The starting design is a 92-residue minibinder that rests its third and fourth helices against a mostly helical surface of a DNA-packaging protein from Paenibacillus.

The target sequence, possibly one domain of that protein: MMPTLEELKGYLRVDGSEDDSNLALLLAAAKDYLFNAGVPEQTSALYKLAIMRFVSVQHENKGPDVKADPSLTSMIWQLKSFAPIQ

The starting binder: SSKADKKLIKKAEKIMNKLIKVVDDGEDISDELLDKVIDILTKMMTIDDKKLQFLIPNFFFIAEDYKKTGSKVVAEALKETVENIIAVADQL

Here is the predicted structure of the unmutated complex.
């Protein structure tokens, strides 16, 4: 399950609606990135957080190298290694 | 695993189950409780198990996000990570 735009904006601490279309594009990119890494969309809070972490890295203009983010890398490993309990 | 490891696991599971209950009740995770989980998981890093040695640092990363955001999504991710740690520990 994807995070809602409201959940994402709360995590990023973004107010207003000016970024909504860019954030929607980044959510789609995050989903594609995780799918290509072997993590399909799933009902999991960890999946939601991995999506939001990808968006956070891309939105902060730190460059496109999400592969260097150790938190995202660890979450991907956990999602691939363990089924959600529920 | 050793007798000492099993004793540490039982203690850690009690504290981790408190975190799960707090999240299930929809309450914020207090700084005190979060620090207690971090402290007991730090001790669990001495256990010679690869899955724990990968899961526990991921808990630490997510806990840092929680300290910065207070986000309910992040709290649920902490719960999910704790559940995975318990599942691994139960097989030791």
């Amino acid at each position: 399950m994807m995070p809602t735009l409201e959940e994402l904006k709360g995590y990023l601490r973004v107010d207003g609606s000016e970024d909504d279309s860019n954030l929607a594009l980044l959510l789609a990119a995050a989903k594609d990135y995780l799918f290509n890494a072997g993590v399909p969309e799933q009902t999991s809070a960890l999946y939601k957080l991995a999506i939001m972490r990808f968006v956070s890295v891309q939105h902060e203009n730190k460059g496109p190298d999400v592969k260097a983010d150790p938190s995202l890398t660890s979450m991907i490993w956990q999602l691939k290694s363990f089924a959600p309990i529920q | 695993s050793s007798k000492a490891d099993k004793k540490l696991i039982k203690k850690a599971e009690k504290i981790m189950n408190k975190l799960i209950k707090v999240v299930d009740d929809g309450e914020d995770i207090s700084d005190e409780l979060l620090d207690k989980v971090i402290d007991i998981l730090t001790k669990m890093m001495t256990i010679d198990d690869k899955k724990l040695q990968f899961l526990i640092p991921n808990f630490f990363f997510i806990a840092e996000d929680y300290k910065k955001t207070g986000s309910k999504v992040v709290a649920e991710a902490l719960k999910e990570t704790v559940e995975n740690i318990i599942a691994v520990a139960d097989q030791l």

Every structure and effect on binding here is a computed best guess, and none is measured.

The binder's helix 3 runs from target Trp77 and Phe82, past Pro70, to Tyr11 and Arg13. Helix 4 returns across target Leu49 and Leu46 toward Phe82, hydrogen bonding to Ser44 and Gln78 along the way.

## Trial 1: Lys51 and Glu76

Lys51→His with Glu76→Leu in the binder would impair recognition of the target. True? Not true; predicted recognition stays steady. His51 in helix 3 settles against target Phe82, which lysine only grazes, while Leu76 in helix 4 loosens the contact with target Ala45. These small shifts may cancel or simply matter little. The start remains the working design.

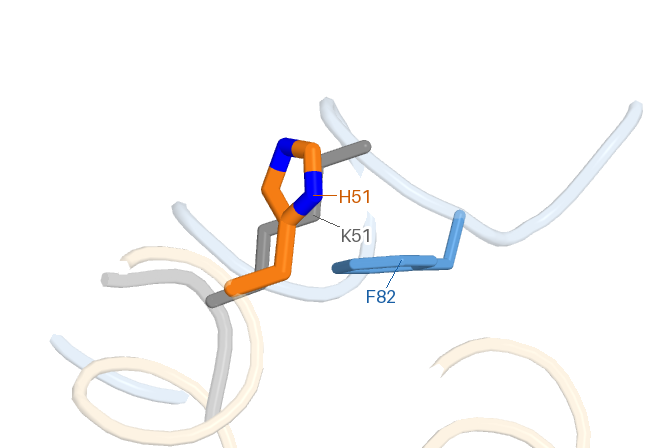
Lys51→His beside target Phe82, with the old side chain gray, the new one orange and the target blue. Throughout, dashed lines are the polar contacts of just the one model drawn; the description keeps to bonds found in a majority of the models.

## Trial 2: Asp65 and Ala77

Is Asp65→Ala with Ala77→Ile harmful or helpful? Very harmful, the prediction suggests. Asp65 hydrogen bonds to target Tyr11 and pairs with Arg53, while Ala77 nestles against target Leu46 and Leu49. The variant cannot be placed reliably, so lost polar bonds and crowding by isoleucine are both only possibilities.

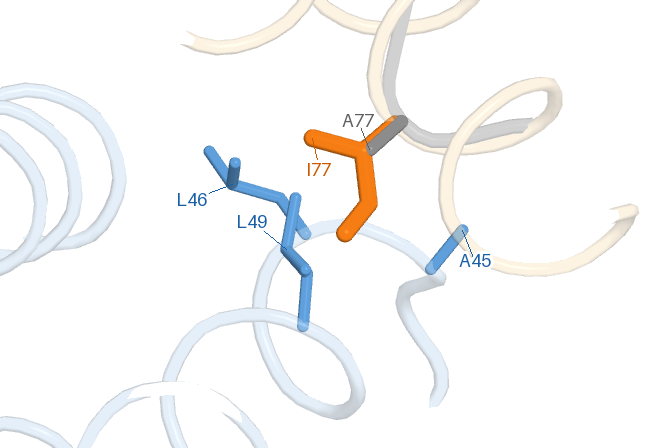
Ala77→Ile, laid onto the working design's pose, with target Ala45, Leu46 and Leu49.

## Trial 3: Leu55

Would the Leu55→Met variant bind less well than the working design? Yes, it is predicted to. Both side chains reach from helix 3 to target Trp77, Gln78 and Phe82, and contacts elsewhere are both gained and lost. No clear cause emerges, though branched leucine may fit better than flexible methionine.

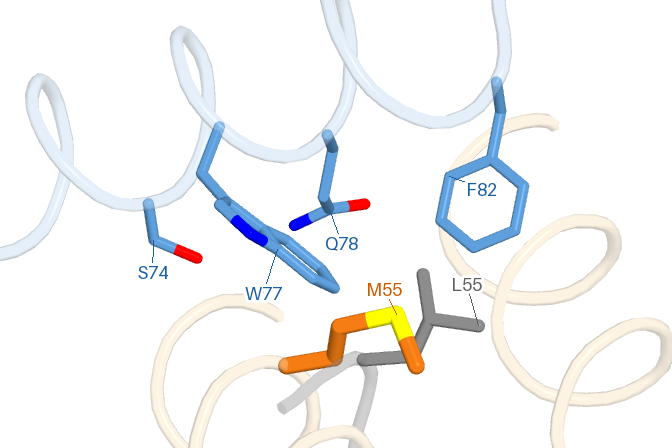
Leu55→Met among target Ser74, Trp77, Gln78 and Phe82.

## Trial 4: Leu55

Leu55→Asp would impair recognition. True? True, as modelled. Aspartate only brushes target Gln78 and leaves Trp77 and Phe82, while binder Thr81 loses its hold on Gln78. A short, charged group probably suits this aromatic patch poorly.

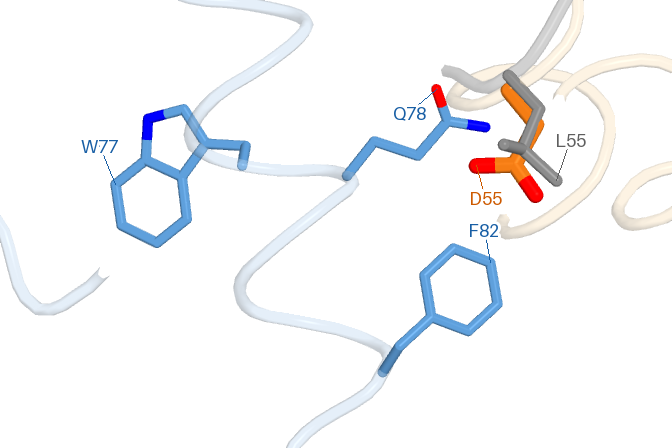
Leu55→Asp with target Trp77, Gln78 and Phe82.

## Trial 5: Phe54

Is Phe54→Lys harmful or helpful? Helpful, by the prediction. Both residues lie against target Trp77 from helix 3, and binder Glu80 stops packing against target Leu46, so the contacts do not explain the gain. Lysine may offer the tryptophan ring a favorable positive charge while tolerating water better. Lys54 joins the working design.

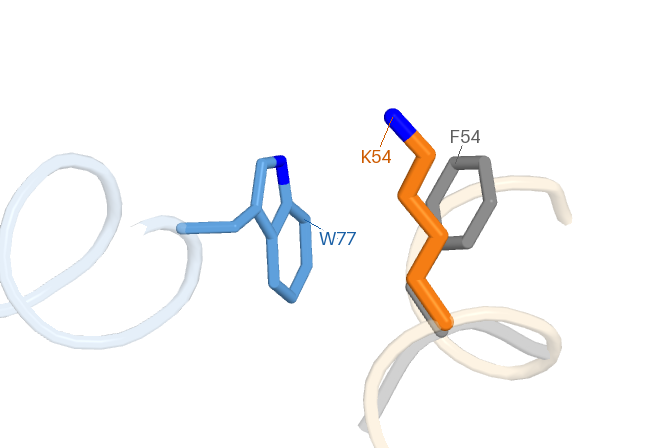
Phe54→Lys beside target Trp77.

## Trial 6: Leu55

Would the Leu55→Lys variant bind less well than the new working design? Yes, predicted binding is far weaker. Lysine gives up leucine's contacts with target Trp77, Gln78 and Phe82 and finds no lasting partner. Unlike its neighbor, position 55 seems to need a hydrophobic side chain.

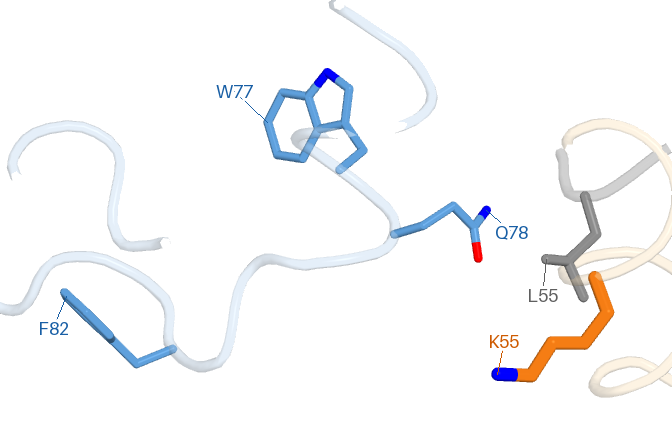
Leu55→Lys with target Trp77, Gln78 and Phe82.

## Trial 7: Glu80 and Asn84

Glu80→Tyr with Asn84→Phe, both in helix 4, would impair recognition. True? True, recognition is expected to suffer. Tyrosine touches target Ser44 and Leu46 but lacks glutamate's hydrogen bonds to Ser44 and the backbone of Ala45 and Leu46. Phenylalanine keeps the contact with target Phe82 and adds Pro84 and Ile85. Either replacement could be responsible.

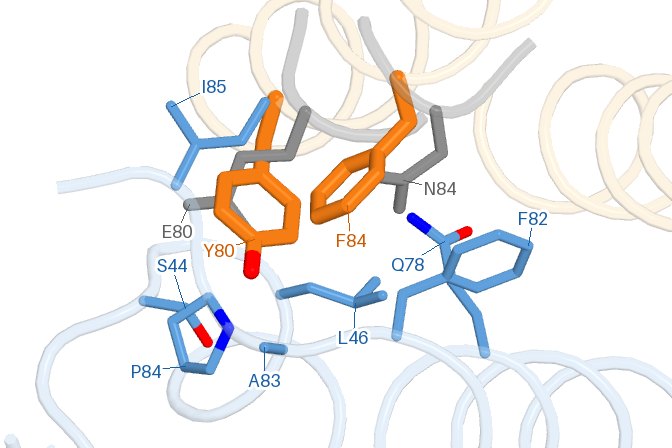
Glu80→Tyr and Asn84→Phe with target Ser44, Leu46, Phe82, Pro84 and Ile85.

## Trial 8: Glu80

Does Glu80→His harm or help? It harms predicted binding. The hydrogen bonds to target Ser44, Ala45 and Leu46 give way to glancing contacts. A carboxylate suits the exposed backbone amides at the start of a helix, and a bulky ring may sit awkwardly there.

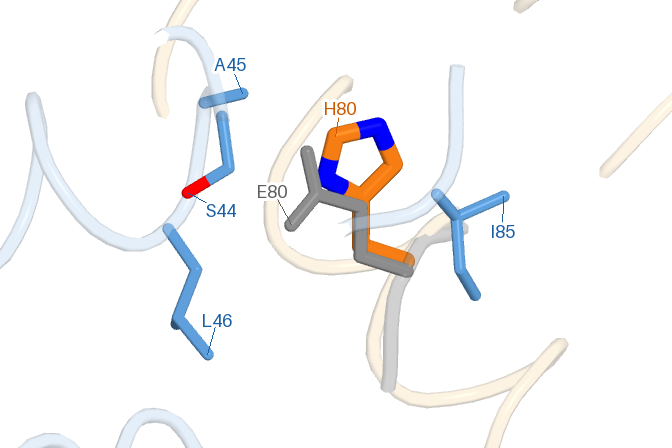
Glu80→His near target Ser44, Ala45, Leu46 and Ile85.

## Trial 9: Lys54 and Ala77

Would Lys54→Phe with Ala77→Leu bind less well than the working design? Yes, far less well in the prediction, which finds no dependable placement. Restoring Phe54 beside target Trp77 undoes a gain, but the starting design docks with that residue. Suspicion therefore falls on Leu77, which probably lacks room against target Leu46 and Leu49.

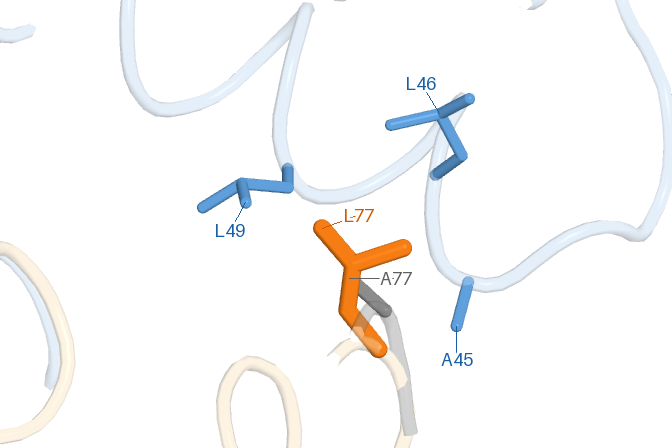
Ala77→Leu with target Ala45, Leu46 and Leu49.

## Trial 10: Asn58 and Asp65

Asn58→His with Asp65→Phe would impair recognition. True? True, and severely, as computed. In the working design's helix 3, Asn58 touches target Ser74 and Met75 and hydrogen bonds to Gln78, while Asp65 bonds to target Tyr11. The variant's placement is uncertain, and either ring might be too large.

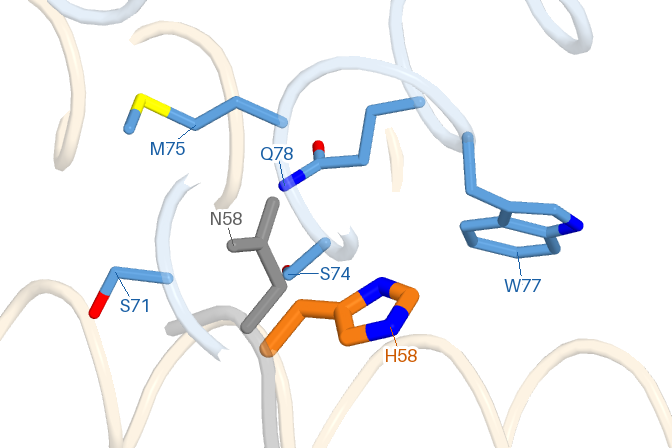
Asn58→His among target Ser71, Ser74, Met75, Trp77 and Gln78.

## Trial 11: Asn58 and Glu80

Is Asn58→Ala with Glu80→Thr harmful or helpful? Neither, according to the prediction, so the working design stands. Both smaller residues lose their predecessors' hydrogen bonds and merely skim the target. A new bond from binder Asn84 to target Gln78 hardly explains this, since it also appears with Glu80→His. The lost bonds seem dispensable, at least in this pairing.

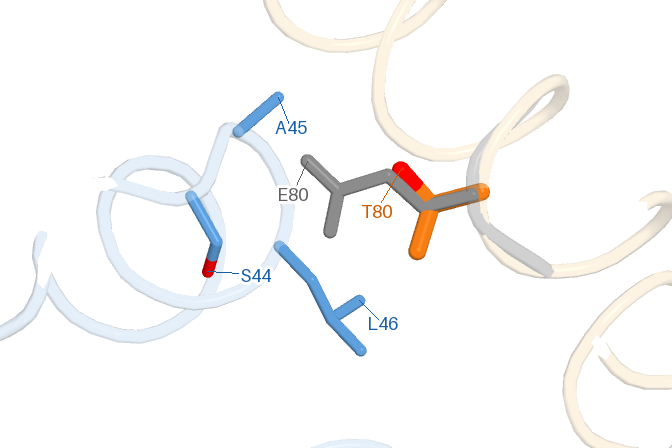
Glu80→Thr near target Ser44, Ala45 and Leu46.

## Trial 12: Lys51 and Asn58

Would Lys51→Arg with Asn58→Pro bind less well? Yes, modelled binding falls sharply. Arg51 loses lysine's faint touch on target Trp77, and Pro58 keeps target Ser74 but not Met75 or Gln78. Proline lacks the backbone hydrogen a helix relies on and may distort helix 3, although its effect is not isolated.

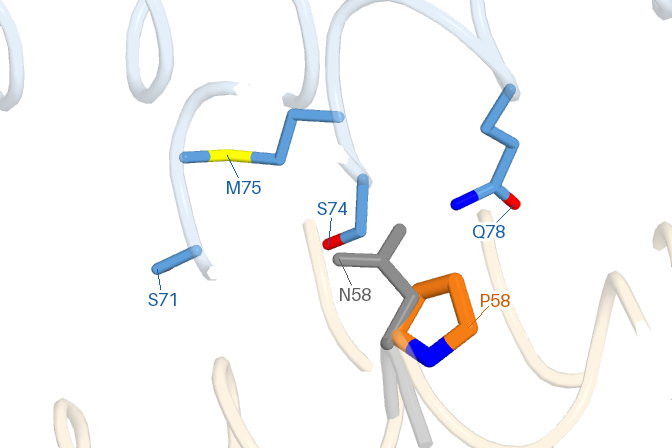
Asn58→Pro with target Ser71, Ser74, Met75 and Gln78.

## Trial 13: Phe61 and Ser71

Phe61→Tyr with Ser71→Asn in the binder would impair recognition. True? Not true; predicted recognition improves greatly. Tyr61 in helix 3 keeps phenylalanine's contacts with target Pro70, Ser71 and Ser74, and its hydroxyl may suit that partly polar surface. In the binder's loop, Asn71 grazes target Gly10, Tyr11 and Met52, where serine makes no consistent contact. Target Gln78 also switches a hydrogen bond from binder Asn58 to Asn84. Neither replacement can be credited alone, and both enter the working design.

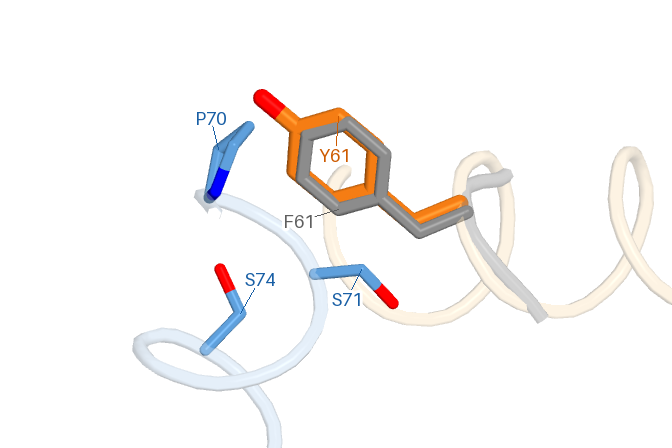
Phe61→Tyr against target Pro70, Ser71 and Ser74.

## Trial 14: Lys3

Is Lys3→Pro harmful or helpful? Neither, as computed. This position lies early in helix 1, where neither residue engages the target, which probably explains the indifference. Lys3 stays.

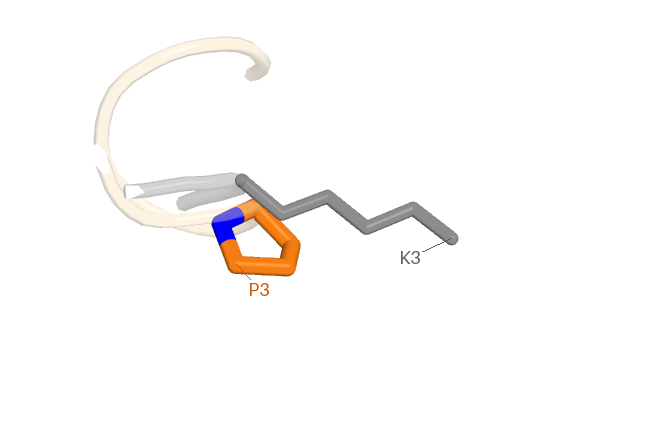
Lys3→Pro, with no target residue close enough to draw.

## Trial 15: Asn84

Would Asn84→Phe alone bind less well than the working design? Yes, that is the prediction. Phenylalanine spreads over target Gln78, Phe82, Ala83 and Ile85 but forfeits asparagine's hydrogen bond to Gln78. A compact polar residue appears to serve better here than broader contact.

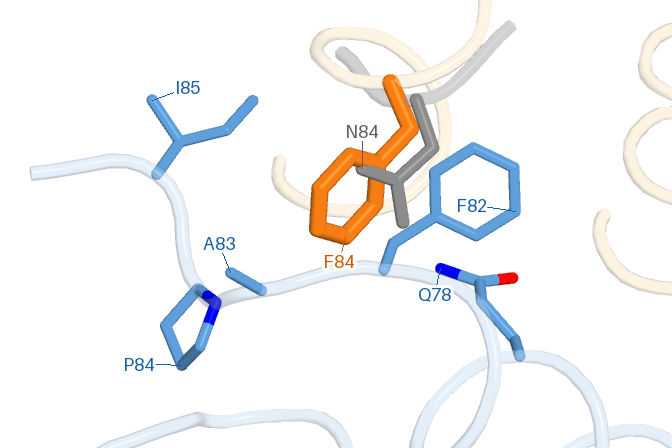
Asn84→Phe with target Gln78, Phe82, Ala83, Pro84 and Ile85.

## Trial 16: Val74 and Glu80

Val74→Ile with Glu80→Asn would impair recognition. True? True, and the predicted loss is large. Ile74 in helix 4 retains valine's contacts with target Tyr11 and Leu49, while Asn80 drops glutamate's hydrogen bonds. Those bonds also vanish in trial 11 without evident cost, so isoleucine's extra bulk may contribute, but the two effects cannot be separated.

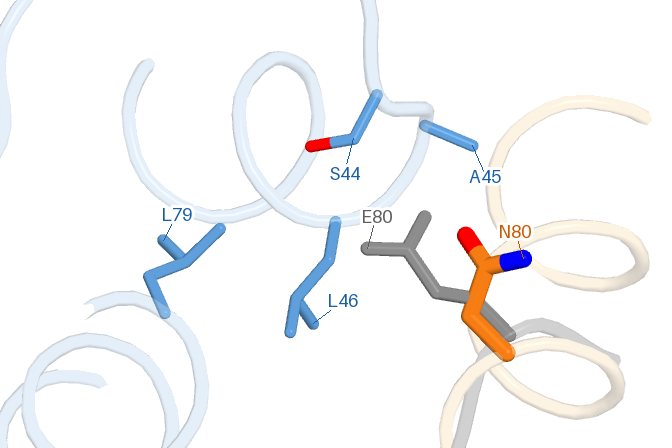
Glu80→Asn near target Ser44, Ala45, Leu46 and Leu79.

## What the target wants

The best design carries Phe54→Lys, Phe61→Tyr and Ser71→Asn. Its interface is modelled with confidence, and it is predicted to bind far better than the start.

Its sequence: SSKADKKLIKKAEKIMNKLIKVVDDGEDISDELLDKVIDILTKMMTIDDKKLQKLIPNFFYIAEDYKKTGNKVVAEALKETVENIIAVADQL

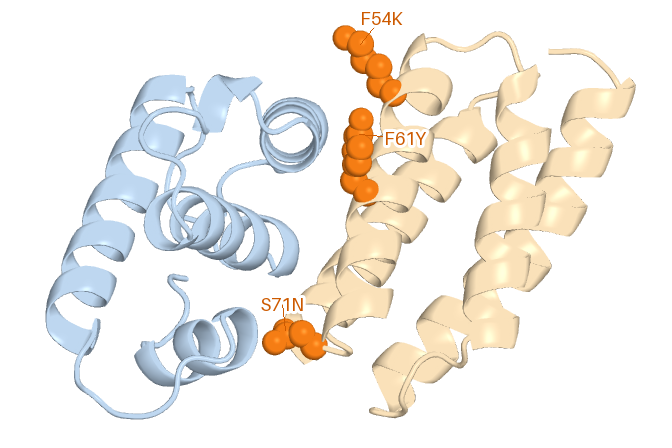
The final complex, with the target pale blue, the binder pale orange and the replaced side chains as orange spheres.

On binder helix 3, the predictions favor leucine at 55 against target Trp77, Gln78 and Phe82, and lysine over phenylalanine at 54. They favor Tyr61 together with Asn71 in the loop. Binder Asp65 bonds to target Tyr11 and seems worth keeping, though it is never replaced alone.

On helix 4, they favor a small Ala77 against target Leu46 and Leu49, an inference from paired replacements, and a polar Asn84 beside target Gln78. Glutamate suits position 80, although threonine is tolerated alongside Ala58. Binder Ile62, Val73, Val74 and Val88 supply further hydrophobic contact, and Thr81 another hydrogen bond.

The predictions argue against charge or methionine at 55 and rings at 80 or 84. Less certainly, they also discourage larger side chains at 77 and proline at 58.